Nanobody variants against the thioredoxin domain of human TXNDC11

The starting design was a 125-residue nanobody, modelled against a helix and neighbouring loops and strands in the thioredoxin domain of human thioredoxin domain-containing protein 11 (TXNDC11). All structures and binding effects described here were computed, not measured.

Target sequence: IPAKPPVSFFSLRSPVLDLFQGQLDYAEYVRRDSEVVLLFFYAPWCGQSIAARAEIEQAASRLSDQVLFVAINCWWNQGKCRKQKHFFYFPVIYLYHRSFGPIEYKGPMSAVYIEKFVRRVMK

Starting nanobody: QVQLQESGGGLVQAGGSLRLSCTTSGFTSGIFQMSWFRQAPGEEREFVGAIFRKSGNIYYADSVKGRFTISRDNAKNTFYLQMNSLKTEDTAVYYCAALVVYRSGGRILGHEFYWGQGTQVTVSS

Here is the predicted structure of the unmutated complex.
């Protein structure tokens, strides 16, 4: 019996592309076609993910001319992200650059600090 | 009115071929990418392949690479999936999708996936 599909975490009017069905393979192709991508892995019930939502949107609104922000629901049992990733905590944030390997962001969940991190890496 | 309409599905024997079409209309903003997904009963929608508008790059899922070919005819607003060497595991409802990204001054203001209603492909042994 199939589970109900999840709903979006970010609105359609968000600068964050929300892959709320955990479409990790699609996210990978979007990443490969982009120069710089910030990946935000979330669980929709997670208080820390919910608290981060507004901060990620704020950072995206300031950086989306340079960085594609992609959010991935990694909790839905039928999603590829859930099946392939085994995160012990949420949210998890990675910055991918075409010229560099992925860099995890472990700083404060604040739009200002996220923006500073991204701009420093892109120098 | 934004519309995506798939056609070309049907029943085919393993090893056979089908060509799916997706006609688009009503898009006022540029489409960021066009894609094909498929869904078997009880499974999530699975990525099949995509063409990205800006780069022109075409990407395929590993399970279909070498057997499926994506193409487009911009004059007809039509996006194609040529499926060759079909296998029973290719049985699914196939959906075309368009991702539109709304921009101002290079900044993304929003995005939206548009989906067709799907077309059934059944591959018999």
């Amino acid at each position: 019996i199939p589970a109900k599909p999840p709903v979006s975490f970010f609105s359609l009017r968000s600068p964050v592309l929300d892959l709320f069905q955990g479409q990790l393979d699609y996210a990978e192709y979007v990443r490969r076609d982009s120069e710089v991508v910030l990946l935000f892995f979330y669980a929709p019930w997670c208080g820390q993910s919910i608290a981060a939502r507004a901060e990620i949107e704020q950072a995206a609104s300031r950086l989306s001319d340079q960085v594609l922000f992609v959010a991935i629901n990694c909790w839905w049992n039928q999603g590829k992200c859930r099946k392939q990733k085994h995160f012990f905590y949420f949210p998890v944030i990675y910055l991918y650059h075409r010229s560099f390997g992925p860099i995890e962001y472990k700083g404060p969940m604040s739009a200002v600090y996220i923006e500073k991190f991204v701009r420093r890496v892109m120098k | 009115q934004v519309q995506l309409q798939e056609s070309g599905g049907g029943l085919v024997q393993a090893g056979g071929s089908l060509r799916l079409s997706c006609t688009t209309s009503g898009f006022t903003s540029g489409i960021f990418q066009m894609s094909w997904f498929r869904q078997a009963p009880g499974e999530e929608r699975e990525f099949v392949g995509a063409i990205f508008r800006k780069s022109g790059n075409i990407y395929y899922a590993d399970s279909v690479k070498g057997r499926f070919t994506i193409s487009r005819d911009n004059a007809k607003n039509t996006f194609y999936l040529q499926m060759n060497s079909l296998k029973t595991e290719d049985t699914a409802v196939y959906y075309c999708a368009a991702l539109v990204v709304y921009r101002s001054g290079g900044r993304i203001l929003g995005h939206e996936f548009y989906w067709g209603q799907g077309t059934q492909v059944t591959v018999s042994s």

Residues are numbered sequentially along each chain, without an antibody numbering scheme. On the target helix, Y26 met the binder's Q33, F37, F47 and F113. The binder's CDR2 loop laid F52 against target V30 and D33, while its S55, N57 and Y59 all hydrogen bonded to that aspartate. The long CDR3 loop covered a second patch, with I108 against target P15 and S64, and H111 against target P15, V16 and L17. Each candidate changed the nanobody and was compared with the working design, the best version up to that point.

The first candidate, G106->N in CDR3, ranked slightly higher. Glycine had only grazed target S64 and D65, whereas asparagine rested against D65. Elsewhere, binder E44 gained a salt bridge to target K83 and binder R107 left target R62, so the small benefit may not have been local. N106 entered the working design.

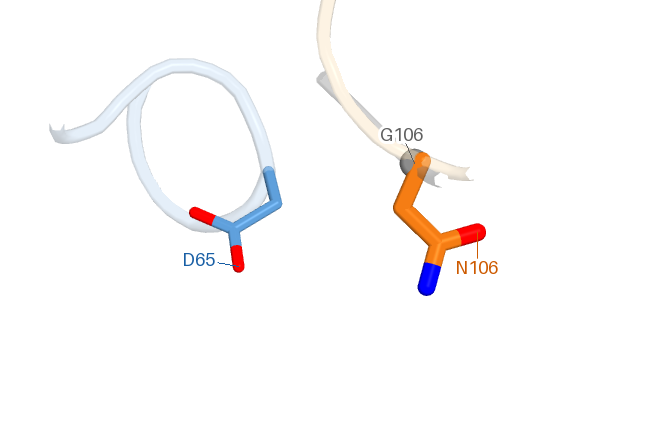
G106->N beside target D65, with the old residue in gray, the new one in orange and target residues in blue. Throughout, dashed lines are the polar contacts of just the one model drawn; only those that persist from model to model count as bonds in the text.

With F52->V in CDR2, predicted affinity decreased sharply. The phenylalanine ring had covered target V30 and D33, and with valine the nanobody could no longer be placed reliably on the target. A short, branched side chain probably could not reach across the same surface, although so uncertain a model could not show the details. F52 stayed.

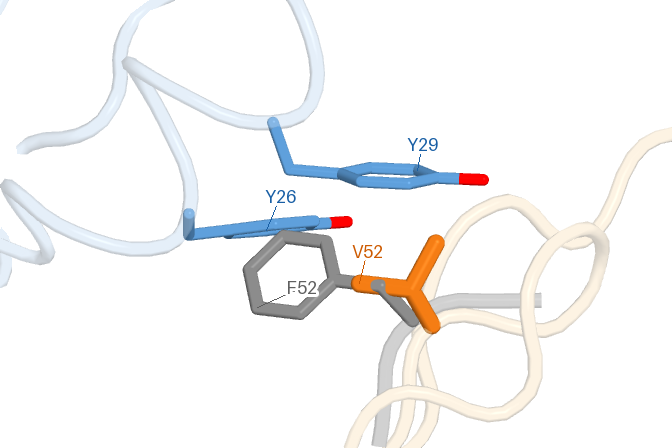
F52->V, with the old binder laid onto the new pose and target Y26 and Y29 drawn.

L109->I + G110->R in CDR3 left the ranking about the same. Isoleucine, like leucine, only skimmed the target loop from R13 to P15, while the new arginine settled against target R13. Meanwhile, a backbone hydrogen bond between binder H111 and target L12 disappeared, as did the salt bridge to target K83. Gains and losses may have cancelled, and neither change was kept.

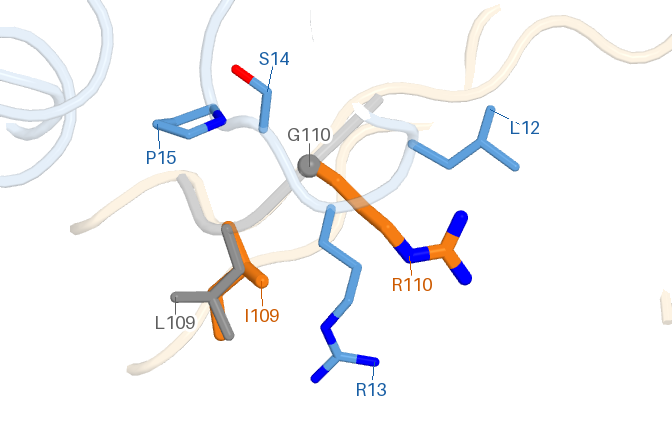
L109->I + G110->R alongside target L12, R13, S14 and P15.

N106->G + H111->F was predicted to be advantageous and became the working design. Restoring glycine gave up the contact with target D65 and left F111 as the only difference from the start, so the gain could be assigned to phenylalanine. Histidine had touched target P15, V16 and L17 and hydrogen bonded to the backbone of L12 and S14. Phenylalanine lost those bonds but kept the packing and extended it to target L68. This nonpolar patch seemed to suit a larger, greasier ring better than a polar one.

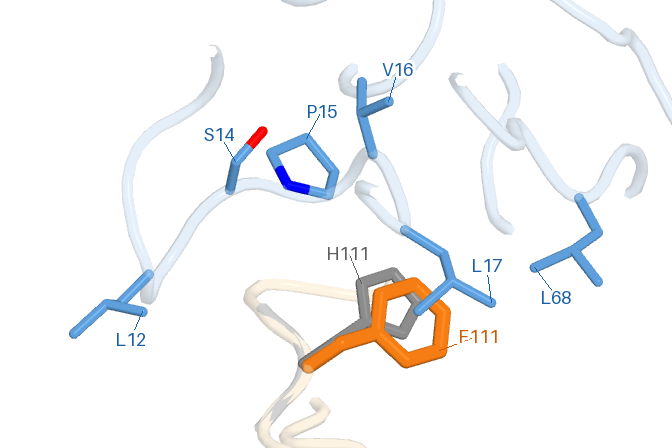
H111->F among target L12, S14, P15, V16, L17 and L68.

On its own, L109->I was predicted to be tolerated, with no real gain. Both isomers sat at the fringe of the target loop around R13, S14 and P15, where moving a branch in the side chain presumably mattered little. The working design kept leucine.

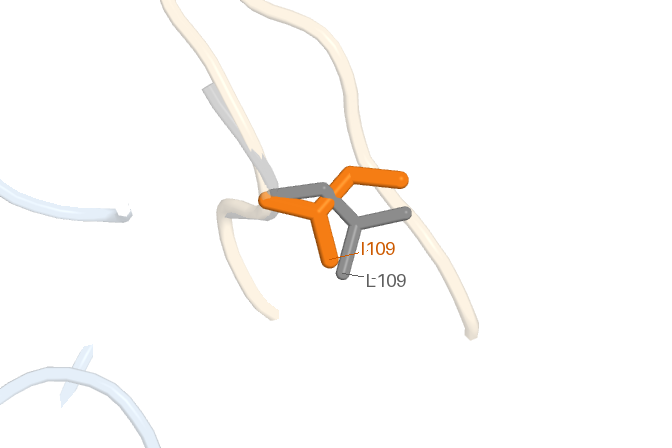
L109->I, with no target residue close enough to be drawn.

Predicted affinity hardly moved with Y102->W in CDR3. Tyrosine had leaned on target R13, while the bulkier tryptophan found no consistent partner. Aromatic rings often stack well on arginine, but either this contact was worth little or new ones between binder R107 and target R62 made up for it. The change was dropped.

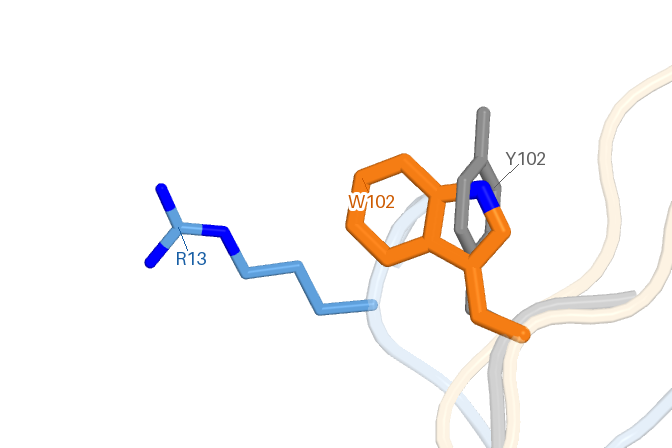
Y102->W near target R13.

L109->V + F111->Y probably ranked lower, though the result was uncertain, and was set aside. Valine remained peripheral, and tyrosine touched the same target residues as phenylalanine: P15, V16, L17 and L68. Binder R107 also lost a hydrogen bond to the backbone of target S61. Putting a hydroxyl into nonpolar surroundings can be costly because it must shed water, but neither change was tested alone.

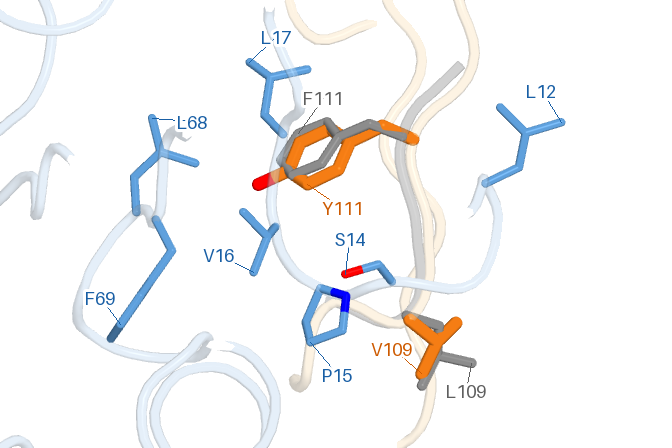
L109->V + F111->Y with target residues including P15, V16, L17 and L68.

Q33->S in CDR1 increased predicted affinity and was carried forward. Glutamine had both pressed against target Y26 and hydrogen bonded to it, and serine kept just the bond. New contacts appeared around it: binder F32 with target V30, binder F47 with target D25, and binder L99 with target Y26. The shorter side chain may have let its neighbours settle closer to the helix while preserving the polar link.

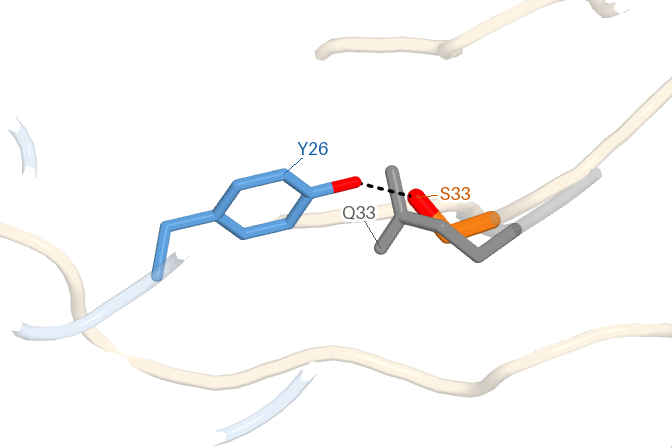
Q33->S next to target Y26.

The candidate carrying N57->S in CDR2 ranked lower. Asparagine had hydrogen bonded to target D33, which serine scarcely reached. Both can donate a hydrogen bond, so the likely problem was length, with the serine hydroxyl sitting too far from the carboxylate. N57 was retained.

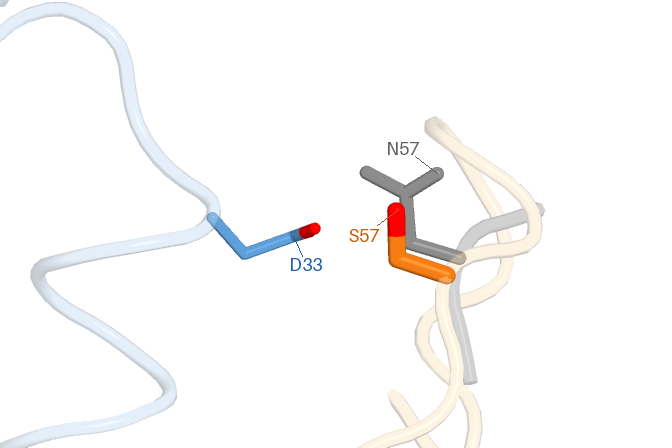
N57->S next to target D33.

S35->W + G110->T was predicted to be roughly neutral. Serine had only brushed target Y26, whereas tryptophan lay against Y26, Y29 and V30. Threonine added contact with target R13 and a hydrogen bond to the backbone of S14. However, binder S33 lost its bond to target Y26, and binder F32 and F47 lost their recently gained contacts. The new packing appeared to replace existing interactions more than add to them, and the pair was not adopted.

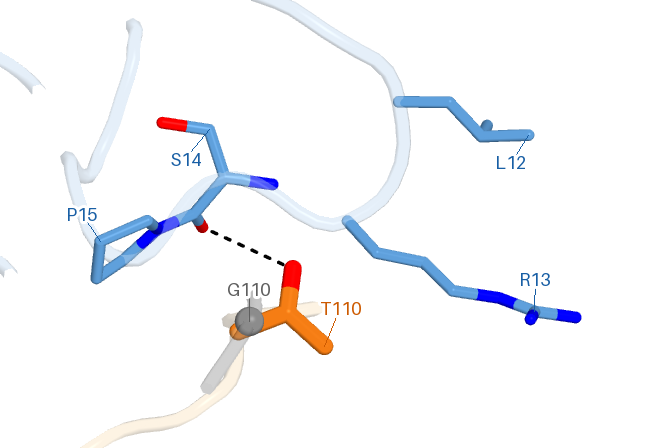
G110->T alongside target L12, R13, S14 and P15.

G106->K ranked about level with the working design and was not kept. Lysine reached target D65, as asparagine had earlier, but formed no salt bridge despite its opposite charge. Simply touching this loop aspartate seemed to be worth little.

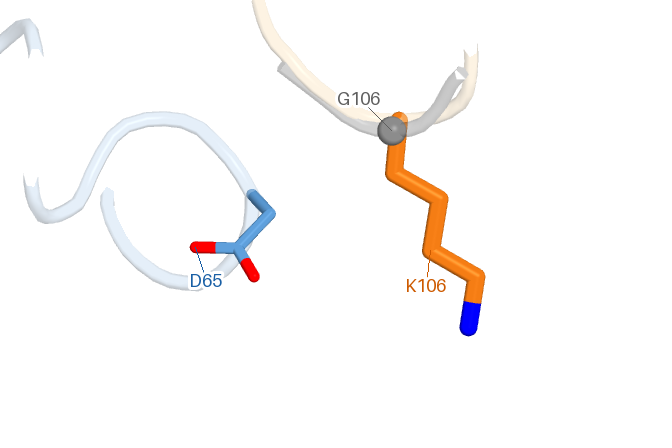
G106->K beside target D65.

Y59->K + L109->E was predicted to be damaging. Tyrosine had lain against target Y29 and D33 and hydrogen bonded to the latter, while lysine held on to Y29 alone. The glutamate gained a backbone-to-backbone hydrogen bond with target S14. Losing the ring and its link to D33 was a plausible cause, although a cost from the new negative charge at 109 could not be excluded. Both changes were discarded.

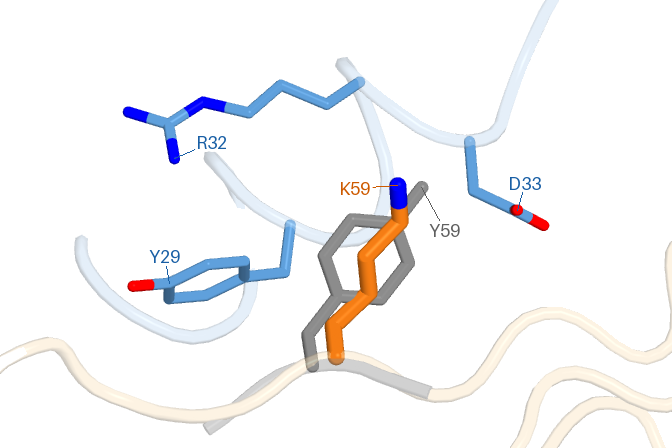
Y59->K with target Y29, R32 and D33.

R107->E + G110->R made no appreciable difference to predicted affinity. In this working design, R107 made only glancing contact around target S64 and D65, and glutamate did likewise. Arginine at 110 stayed as loosely associated with the target loop as glycine had been. Such marginal positions could apparently absorb even a charge reversal, and the working design stood.

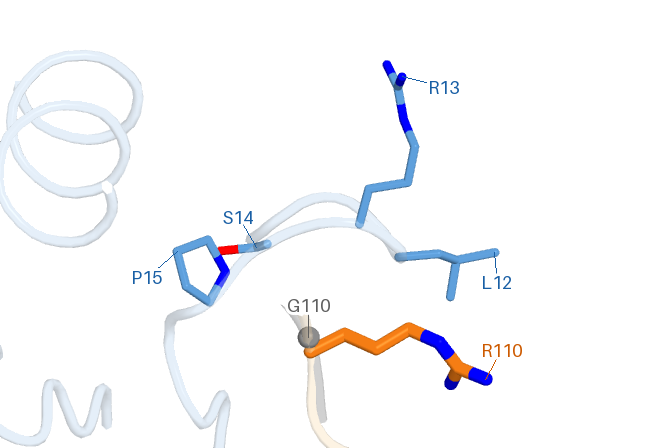
G110->R alongside target L12, R13, S14 and P15.

F32->Y + E112->L was predicted to be tolerated but brought no advantage. Phenylalanine had rested on target V30 and L68, which tyrosine only grazed, while leucine took over glutamate's contact with target L12. The contacts did not explain why the looser packing carried no net cost. Neither change was kept.

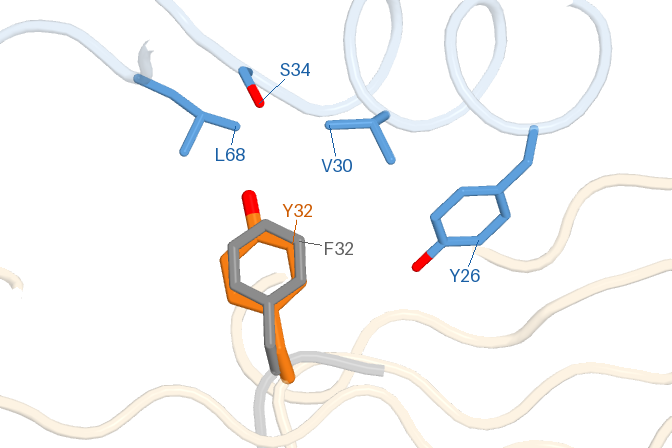
F32->Y with target Y26, V30, S34 and L68.

The best design overall differed from the start by Q33->S + H111->F. It ranked far higher than the starting nanobody, and its interface was predicted with confidence.

Final nanobody: QVQLQESGGGLVQAGGSLRLSCTTSGFTSGIFSMSWFRQAPGEEREFVGAIFRKSGNIYYADSVKGRFTISRDNAKNTFYLQMNSLKTEDTAVYYCAALVVYRSGGRILGFEFYWGQGTQVTVSS

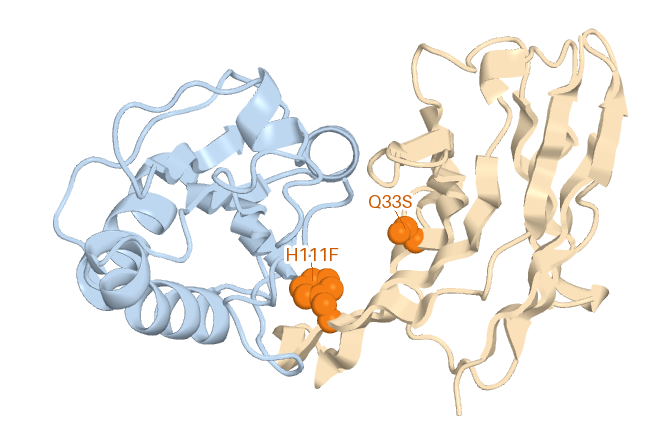
The final complex, with the target in pale blue, the binder in pale orange and the changed side chains, S33 and F111, as orange spheres.

The predictions favored a binder that held two patches of this target. On the helix, target Y26 was best surrounded by the binder's nonpolar F37, F47, L99 and F113, with a small hydrogen-bonding serine at 33. Further along, target Y29, V30 and D33 called for aromatic rings at binder positions 52 and 59, and for donors able to reach D33, supplied by S55, N57 and Y59. On the second patch, target P15, V16, L17 and L68 suited a plain hydrophobic ring at binder position 111, with I108 alongside.

Binder positions 102, 106, 107, 109 and 110 offered little or no predicted gain with the residues tried, even when contacts were added. The changes to avoid were shrinking F52 above all, then shortening N57 and, on the weaker evidence of paired changes, replacing Y59 with lysine or adding a hydroxyl to F111.